Target, the exonuclease domain of Aspergillus fumigatus RNA exonuclease 4: KYVAMDCEMVGVGPNPDNDSALARVSIVNFNGEQVYDSYVRPKEMITDWRTHVSGISPKHMAEARSLEQVQKDVAEILDGRILVGHAVSNDLDALLLGHPKRDIRDTSKHPPYRKIAGGGSPRLKILASEFLGLNIQDGAHSSVEDAKATMLLYRRDKEAFER

Starting minibinder, 93 residues: QSSLTASEMLRRLDEIAVALYEAWYRAEQSSSSSDSDFDEDAEKFAELMELIEALIDAIESGSIDSETAQEKLQYLEDKAREYQRKFRRRRRR

The predicted pose of the binder on its target:
């Protein structure tokens, strides 16, 4: 059983260029169907919404769940599952969650995908374009759309990931 | 002022939204033990955000005339100031 997760971040506190906090989490299943999508209220005041990338604005805080509730919800969803993500250790850090390394499939660390970036960390937008023919992040990011694209990138090369 | 452009109205709506969020955040920080004032503040915050978003959508889609949009903008500015004044009164208590 598989899920893919992606998160969006905002700047918080007096130094928002240096301090980021989780403000959205999206999870899809193996078929790319949404399992979870929630805005998150950071513990510190949002001082840089980063809307042009994050897609987050003040209205989303009215519908946001607390960080504690989101942590609980996500932990329950991830428990016992293979977690697919793109640079997903950053997402887990923002949630203050762990996941067994043997159950993580990170598209940013997959050697065939790193080849596109000359051995460095590939951008999800580039991988989606090159391998799926999809144009994502064509404005503000959508964590649901990004999670779906990440799952498709995993599925496309699943045998290689599982070797 | 005789009329506002759509861009000017959208900018002012964004400013109102940020100001309301900041007021609400500060109210949350001062409500350490009682939930009744915070629940009321959160409910009003959500109500005002819904109205702001509806007006933004109407302006962006062109489904509202300029005069009506300006009247709604003025209403929301007044309500935002009222919301902020409630926060100031509670701080003094």
């Amino acid at each position: 059983k598989y899920v893919a997760m992606d998160c969006e971040m905002v700047g918080v506190g007096p130094n928002p260029d240096n301090d980021s906090a989780l403000a959205r989490v999206s999870i899809v299943n193996f078929n790319g169907e949404q399992v979870y999508d929630s805005y998150v209220r950071p513990k510190e005041m949002i001082t840089d919404w980063r809307t042009h990338v994050s897609g987050i604005s003040p209205k989303h805080m009215a519908e946001a769940r607390s960080l504690e509730q989101v942590q609980k919800d996500v932990a329950e969803i991830l428990d016992g599952r293979i977690l697919v993500g793109h640079a997903v250790s950053n997402d887990l850090d923002a949630l203050l969650l762990g996941h067994p390394k043997r159950d993580i499939r990170d598209t940013s660390k997959h050697p065939p995908y790193r080849k596109i970036a000359g051995g460095g960390s590939p951008r999800l937008k580039i991988l989606a374009s090159e391998f799926l023919g999809l144009n994502i992040q064509d404005g503000a990011h959508s964590s649901v759309e990004d999670a779906k694209a990440t799952m498709l990138l995993y599925r496309r090369d699943k045998e290689a990931f599982e070797r | 002022q005789s009329s506002l452009t759509a861009s000017e109205m959208l900018r002012r709506l964004d400013e109102i939204a940020v100001a309301l969020y900041e007021a609400w955040y500060r109210a949350e920080q001062s409500s350490s033990s009682s939930d009744s004032d915070f629940d009321e503040d959160a409910e009003k915050f959500a109500e005002l955000m819904e109205l702001i978003e509806a007006l933004i959508d109407a302006i962006e889609s062109g489904s509202i005339d300029s005069e009506t949009a300006q009247e709604k903008l003025q209403y929301l500015e007044d309500k935002a100031r009222e919301y902020q004044r409630k926060f100031r009164r509670r701080r003094r208590r």

The site combines a target loop carrying Arg41, Lys43, Met45, Ile46 and Trp49 with a helical patch of Pro58, Lys59, Met61 and Ala62. Binder helix 1 initially lies across both, while helix 2 meets the patch. All structures and outcomes here come from computation rather than measurement. Every swap is in the binder, and each design is compared with the current lead, initially the starting sequence.

## Design 1

What does Phe45Arg + Met49Lys do on helix 2?

Prediction: The pair is computed to be strongly unfavorable. Binder Phe45 rests on target Met61 and Ala62, and Met49 on target Pro58 and Lys59. The variant has no reliable placement, perhaps because positive charges suit this largely nonpolar, lysine-bearing patch poorly.

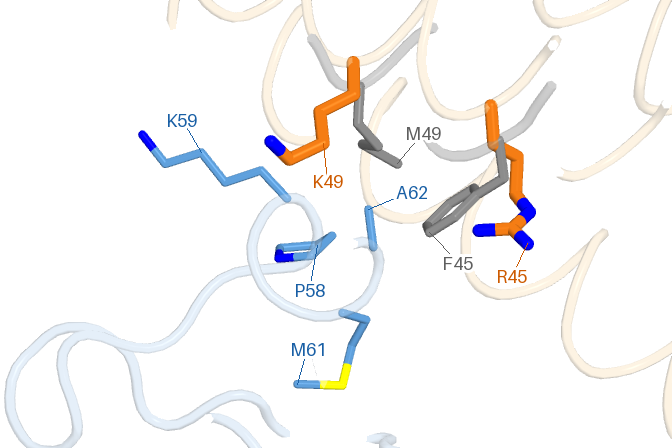
Phe45Arg + Met49Lys, with old side chains gray, new ones orange, and target Pro58, Lys59, Met61 and Ala62 blue. Only one of the repeated predictions is pictured each time, with dashes for its possible hydrogen bonds; some don't hold up in repeat predictions, and the text doesn't count them.

## Design 2

How does Glu22Asn + Tyr25His fare on helix 1?

Prediction: It is predicted to be very damaging. Both original residues touch target Met45, and Tyr25 also hydrogen-bonds to the target backbone. No dependable binding mode emerges; the smaller, more polar histidine may cover the methionine less well.

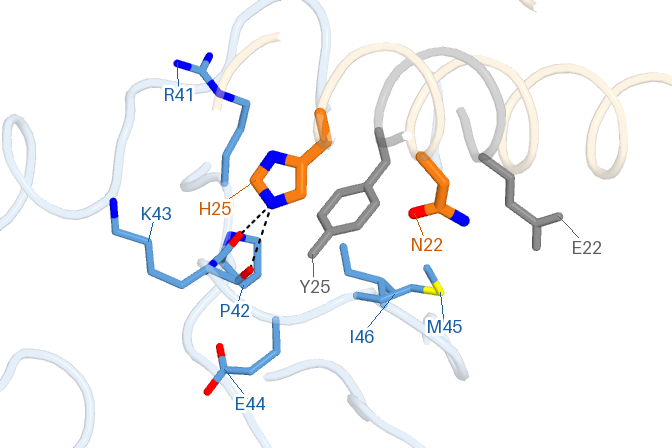
Glu22Asn + Tyr25His beside target Lys43, Glu44 and Met45.

## Design 3

What about Tyr25Phe + Glu28Leu on helix 1?

Prediction: This is computed to be favorable and becomes the current lead. Binder Phe25 gives up hydrogen bonds to the backbone of target Lys43 and Met45 but still lies against that loop. Leu28 grazes target Arg41, where Glu28 had no lasting contact. Ring packing seems to matter more than the hydroxyl, though either swap could supply the gain.

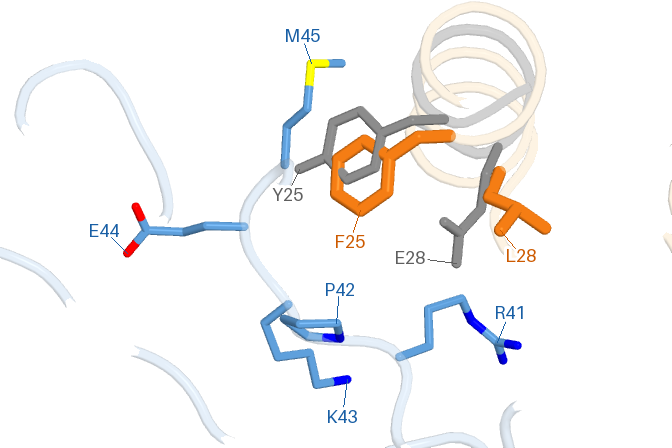
Tyr25Phe + Glu28Leu near target Arg41, Lys43 and Met45.

## Design 4

What follows from Met49Ala + Glu53Phe on helix 2?

Prediction: The result is computed to be strongly unfavorable. Binder Ala49 keeps target Lys59 but loses Pro58, while Phe53 trades a salt bridge with target Lys59 for packing on Ser57 and Lys59. Binder Phe25 also loses target Lys43. Removing neighboring packing and charge pairing together may be the cost.

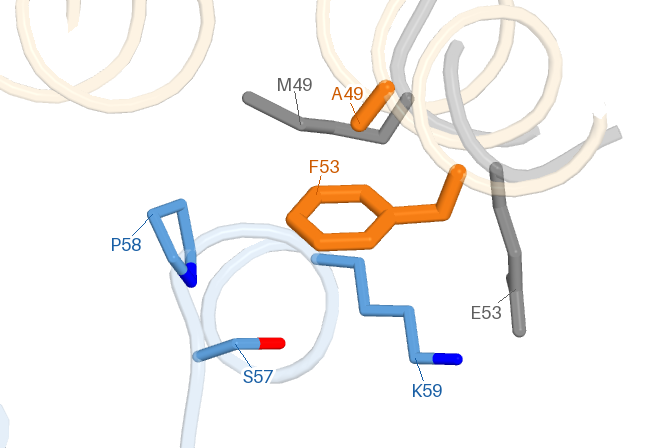
Met49Ala + Glu53Phe with target Ser57, Pro58 and Lys59.

## Design 5

How does Phe25Trp + Met49Tyr compare?

Prediction: These swaps are predicted to be severely damaging. Trp25 keeps the same loop partners and Tyr49 adds target Ala62, but binder Arg26 loses target Met45 and binder Phe45 loses target Met61. The bulkier rings may displace their neighbors.

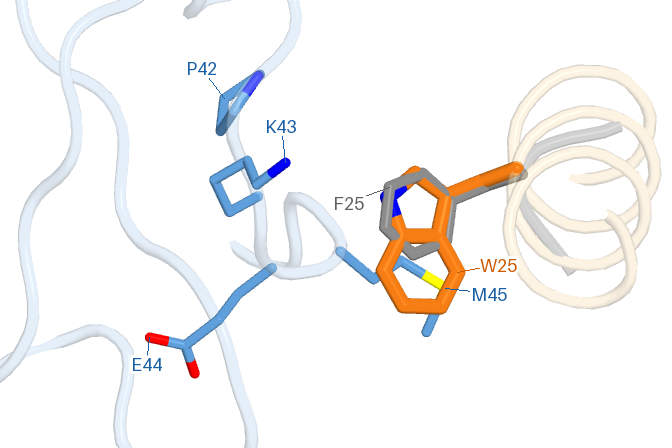
Phe25Trp against target Lys43, Glu44 and Met45.

## Design 6

What happens with Arg26Gln + Gln29Ala on helix 1?

Prediction: The pair is computed to be unfavorable. Binder Gln26 still touches target Met45, and Ala29 loses only a glancing contact with target Lys43. These small differences do not explain the decline.

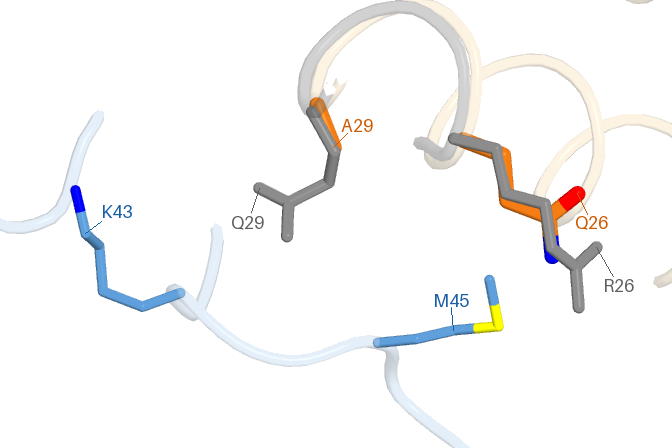
Arg26Gln + Gln29Ala near target Lys43 and Met45.

## Design 7

What is the effect of Val18Gln + Phe38Lys + Met49Ala?

Prediction: Together they are predicted to be advantageous, and all are carried forward. On helix 1, Val18 only brushes target Trp49 and Pro58, whereas Gln18 hydrogen-bonds to target Trp49 and the Ile46 backbone. On helix 2, position 38 stays off the target, Ala49 loses target Pro58, and Phe45 picks it up. Binder Glu53 gains a hydrogen bond to target Ser57. The new polar contacts plausibly help, but no swap is tested alone.

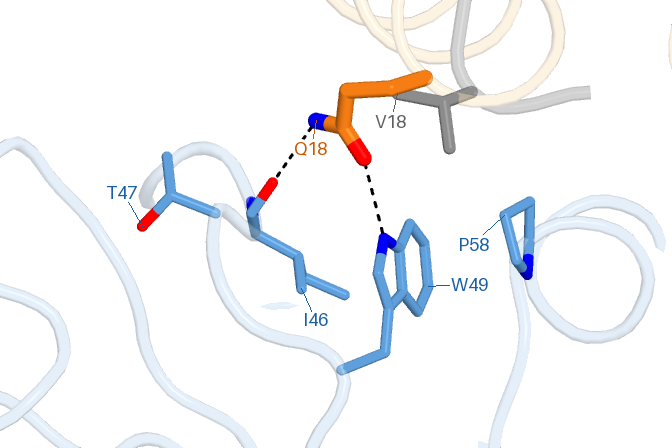
Val18Gln beside target Ile46, Trp49 and Pro58.

## Design 8

Where does Tyr21Ala + Glu22Ala + Phe25Leu take helix 1?

Prediction: The trio is computed to be highly unfavorable. Binder Tyr21 nestles among target Met45, Ile46, Trp49 and Met61 and hydrogen-bonds to the Ile46 backbone; Glu22 and Phe25 also cover target Met45. The variant cannot be placed with confidence, probably because so much packing surface disappears.

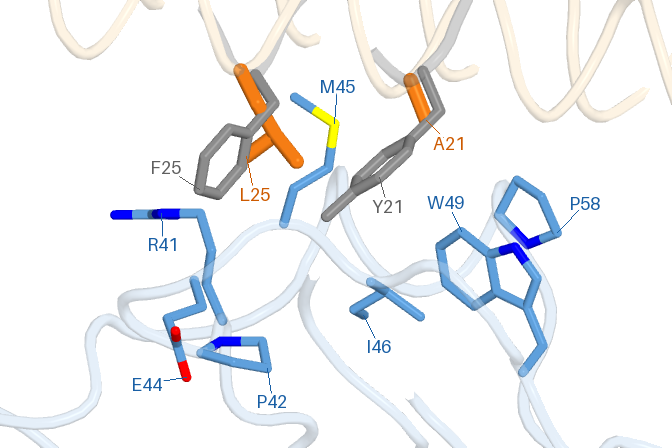
Tyr21Ala + Phe25Leu laid onto the earlier design's pose, near target Met45, Ile46 and Trp49.

## Design 9

How about Ala46Leu + Ala49Arg on helix 2?

Prediction: This is predicted to be very damaging. Binder Ala46 skims target Ala62, and Ala49 sits against target Lys59. No trustworthy complex results, so crowding and charge repulsion are only possible explanations.

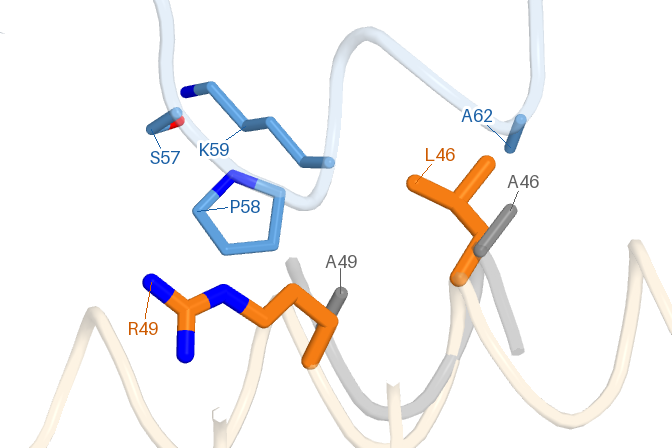
Ala46Leu + Ala49Arg with target Pro58, Lys59 and Ala62.

## Design 10

What comes of Ala17Asp + Ala42Thr, one swap on each helix?

Prediction: The pair is computed to be favorable and joins the current lead. Both alanines scarcely reach the target, whereas Asp17 rests on target Pro58 and Thr42 on target Ala62. Slightly larger side chains may fill gaps, although their separate contributions are unknown.

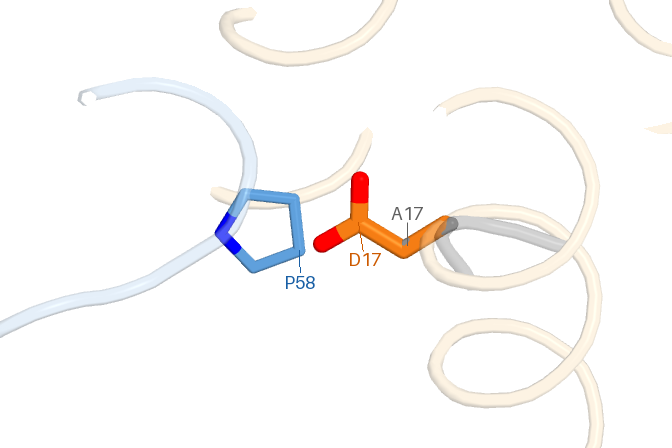
Ala17Asp next to target Pro58.

## Design 11

What does Tyr21Leu + Glu53Asp do?

Prediction: It is predicted to be severely damaging. Leucine lacks the ring and hydroxyl that binder Tyr21 offers the target loop. Aspartate is shorter than Glu53, which hydrogen-bonds to target Ser57 and the Lys59 backbone. Either change could explain why no convincing arrangement appears.

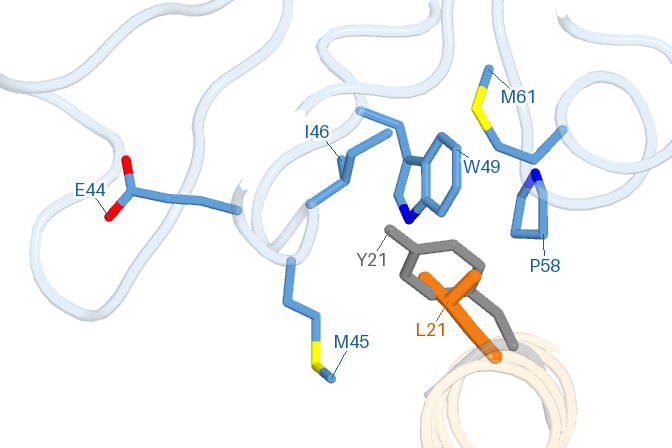
Tyr21Leu laid onto the earlier design's pose, among target Met45, Ile46, Trp49 and Met61.

## Design 12

How does Glu53Phe + Asp57Lys fare on helix 2?

Prediction: The swaps are predicted to be tolerated, with no real change, so the current lead stays. Phe53 lies against target Ser57 and Lys59 without glutamate's hydrogen bonds, and binder position 57 remains out of contact. Binder Glu50 gains packing on target Lys59, which may compensate. The contrast with Design 4 suggests that Phe53 depends on its surroundings.

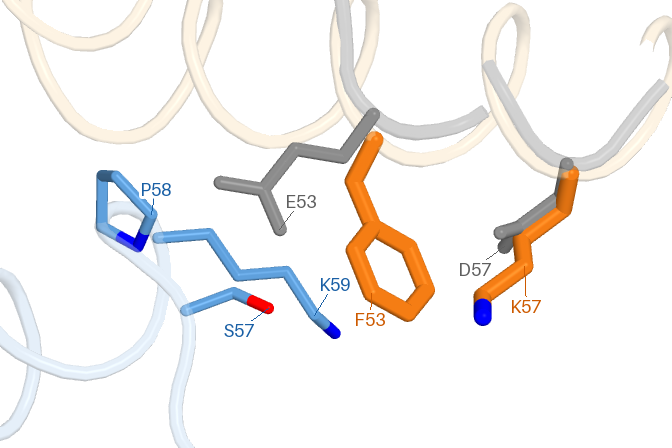
Glu53Phe + Asp57Lys near target Ser57, Pro58 and Lys59.

## Design 13

What happens with Leu28Phe + Glu53Arg?

Prediction: This is computed to be about neutral and is not kept. Phe28 touches target Arg41 as leucine does. Arg53 retains a hydrogen bond to target Ser57 and packing on Lys59, suggesting that negative charge is dispensable here.

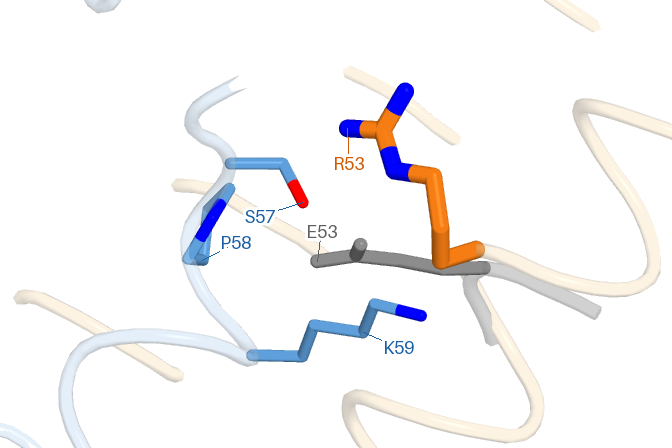
Glu53Arg beside target Ser57, Pro58 and Lys59.

## Design 14

What about Asp17Asn + Gln18Met on helix 1?

Prediction: The pair is predicted to be tolerated, roughly matching the current lead without replacing it. Asn17 still meets target Pro58. Met18 exchanges glutamine's hydrogen bonds for nonpolar contact with target Trp49, possibly an even trade.

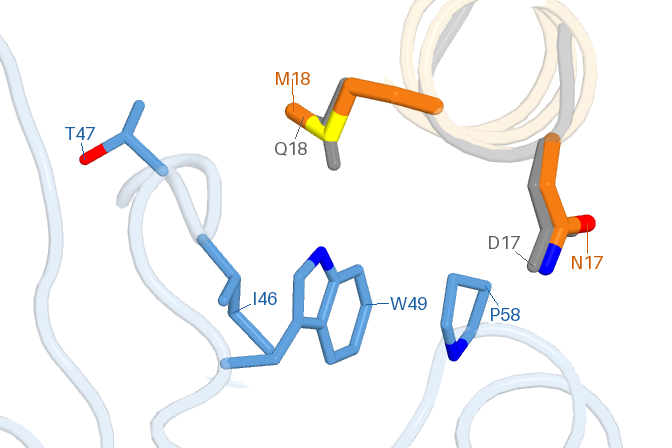
Asp17Asn + Gln18Met with target Ile46, Trp49 and Pro58.

## Design 15

How does Glu22Arg + Glu53Arg compare?

Prediction: It is computed to be unfavorable. Arg22 keeps target Met45, and Arg53 keeps target Ser57 and Lys59. However, binder Gln18 loses its bond to the target Ile46 backbone, and Leu28 leaves target Arg41. Since Design 13 accommodates Arg53, Arg22 or the combined positive charge is the likelier cause.

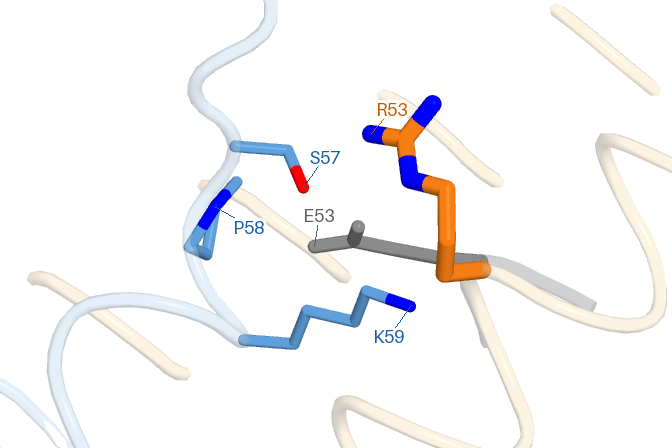
Glu53Arg near target Ser57, Pro58 and Lys59.

## Design 16

What follows from Tyr21Leu + Ala49Ser?

Prediction: These swaps are predicted to be highly damaging. They remove the ring lying among target Met45, Ile46 and Trp49 and add a hydroxyl where alanine meets target Lys59. The placement becomes uncertain, as in every design replacing Tyr21, which points to the tyrosine without isolating it.

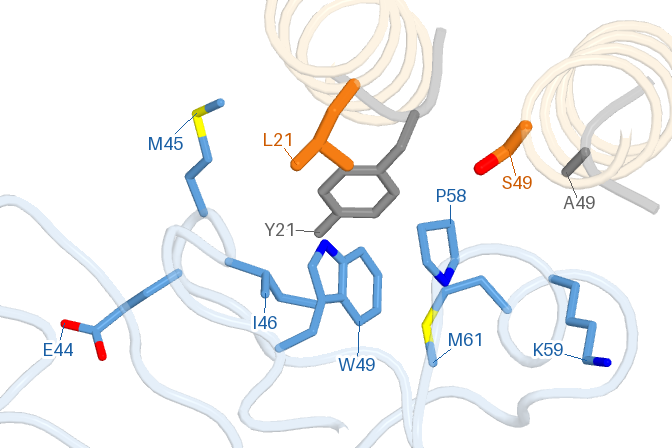
Tyr21Leu + Ala49Ser with target Met45, Ile46, Trp49 and Lys59.

## The resulting binder

Design 10 is the best overall, computed to be far more favorable than the start, with a confidently modelled interface. It carries Ala17Asp + Val18Gln + Tyr25Phe + Glu28Leu + Phe38Lys + Ala42Thr + Met49Ala.

Its sequence: QSSLTASEMLRRLDEIDQALYEAWFRALQSSSSSDSDKDEDTEKFAELAELIEALIDAIESGSIDSETAQEKLQYLEDKAREYQRKFRRRRRR

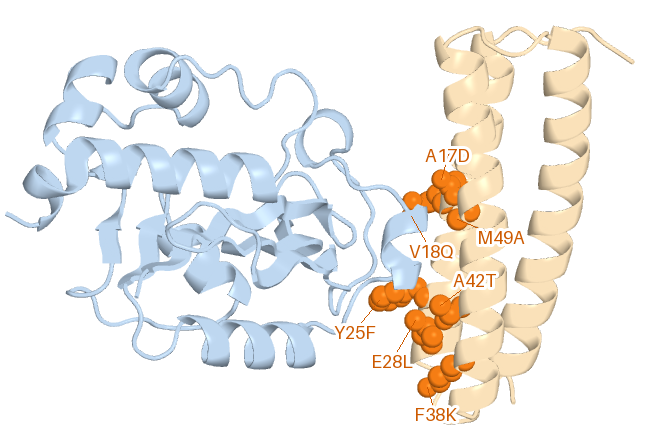
The final complex, with the target pale blue, the binder pale orange, and side chains that differ from the start as orange spheres.

What does this target want from a binder?

On helix 1, the predictions favor Tyr21 and Phe25 around target Met45, supported by Glu22 and Arg26, with Trp24 on target Met61 and Ala62. Binder position 18 can meet target Trp49 through either glutamine's hydrogen bonding or methionine's packing, and aspartate or asparagine at 17 reaches target Pro58.

On helix 2, they favor Thr42 and Phe45 against the helical patch, a small Ala49, and Glu50 paired with target Lys59. Position 53 accepts glutamate and, in some settings, arginine or phenylalanine.

The predictions argue against replacing Tyr21, putting histidine, leucine or tryptophan at 25, or adding positive charge at binder positions 22, 45 or 49. Each warning is inferred from swaps made in combination.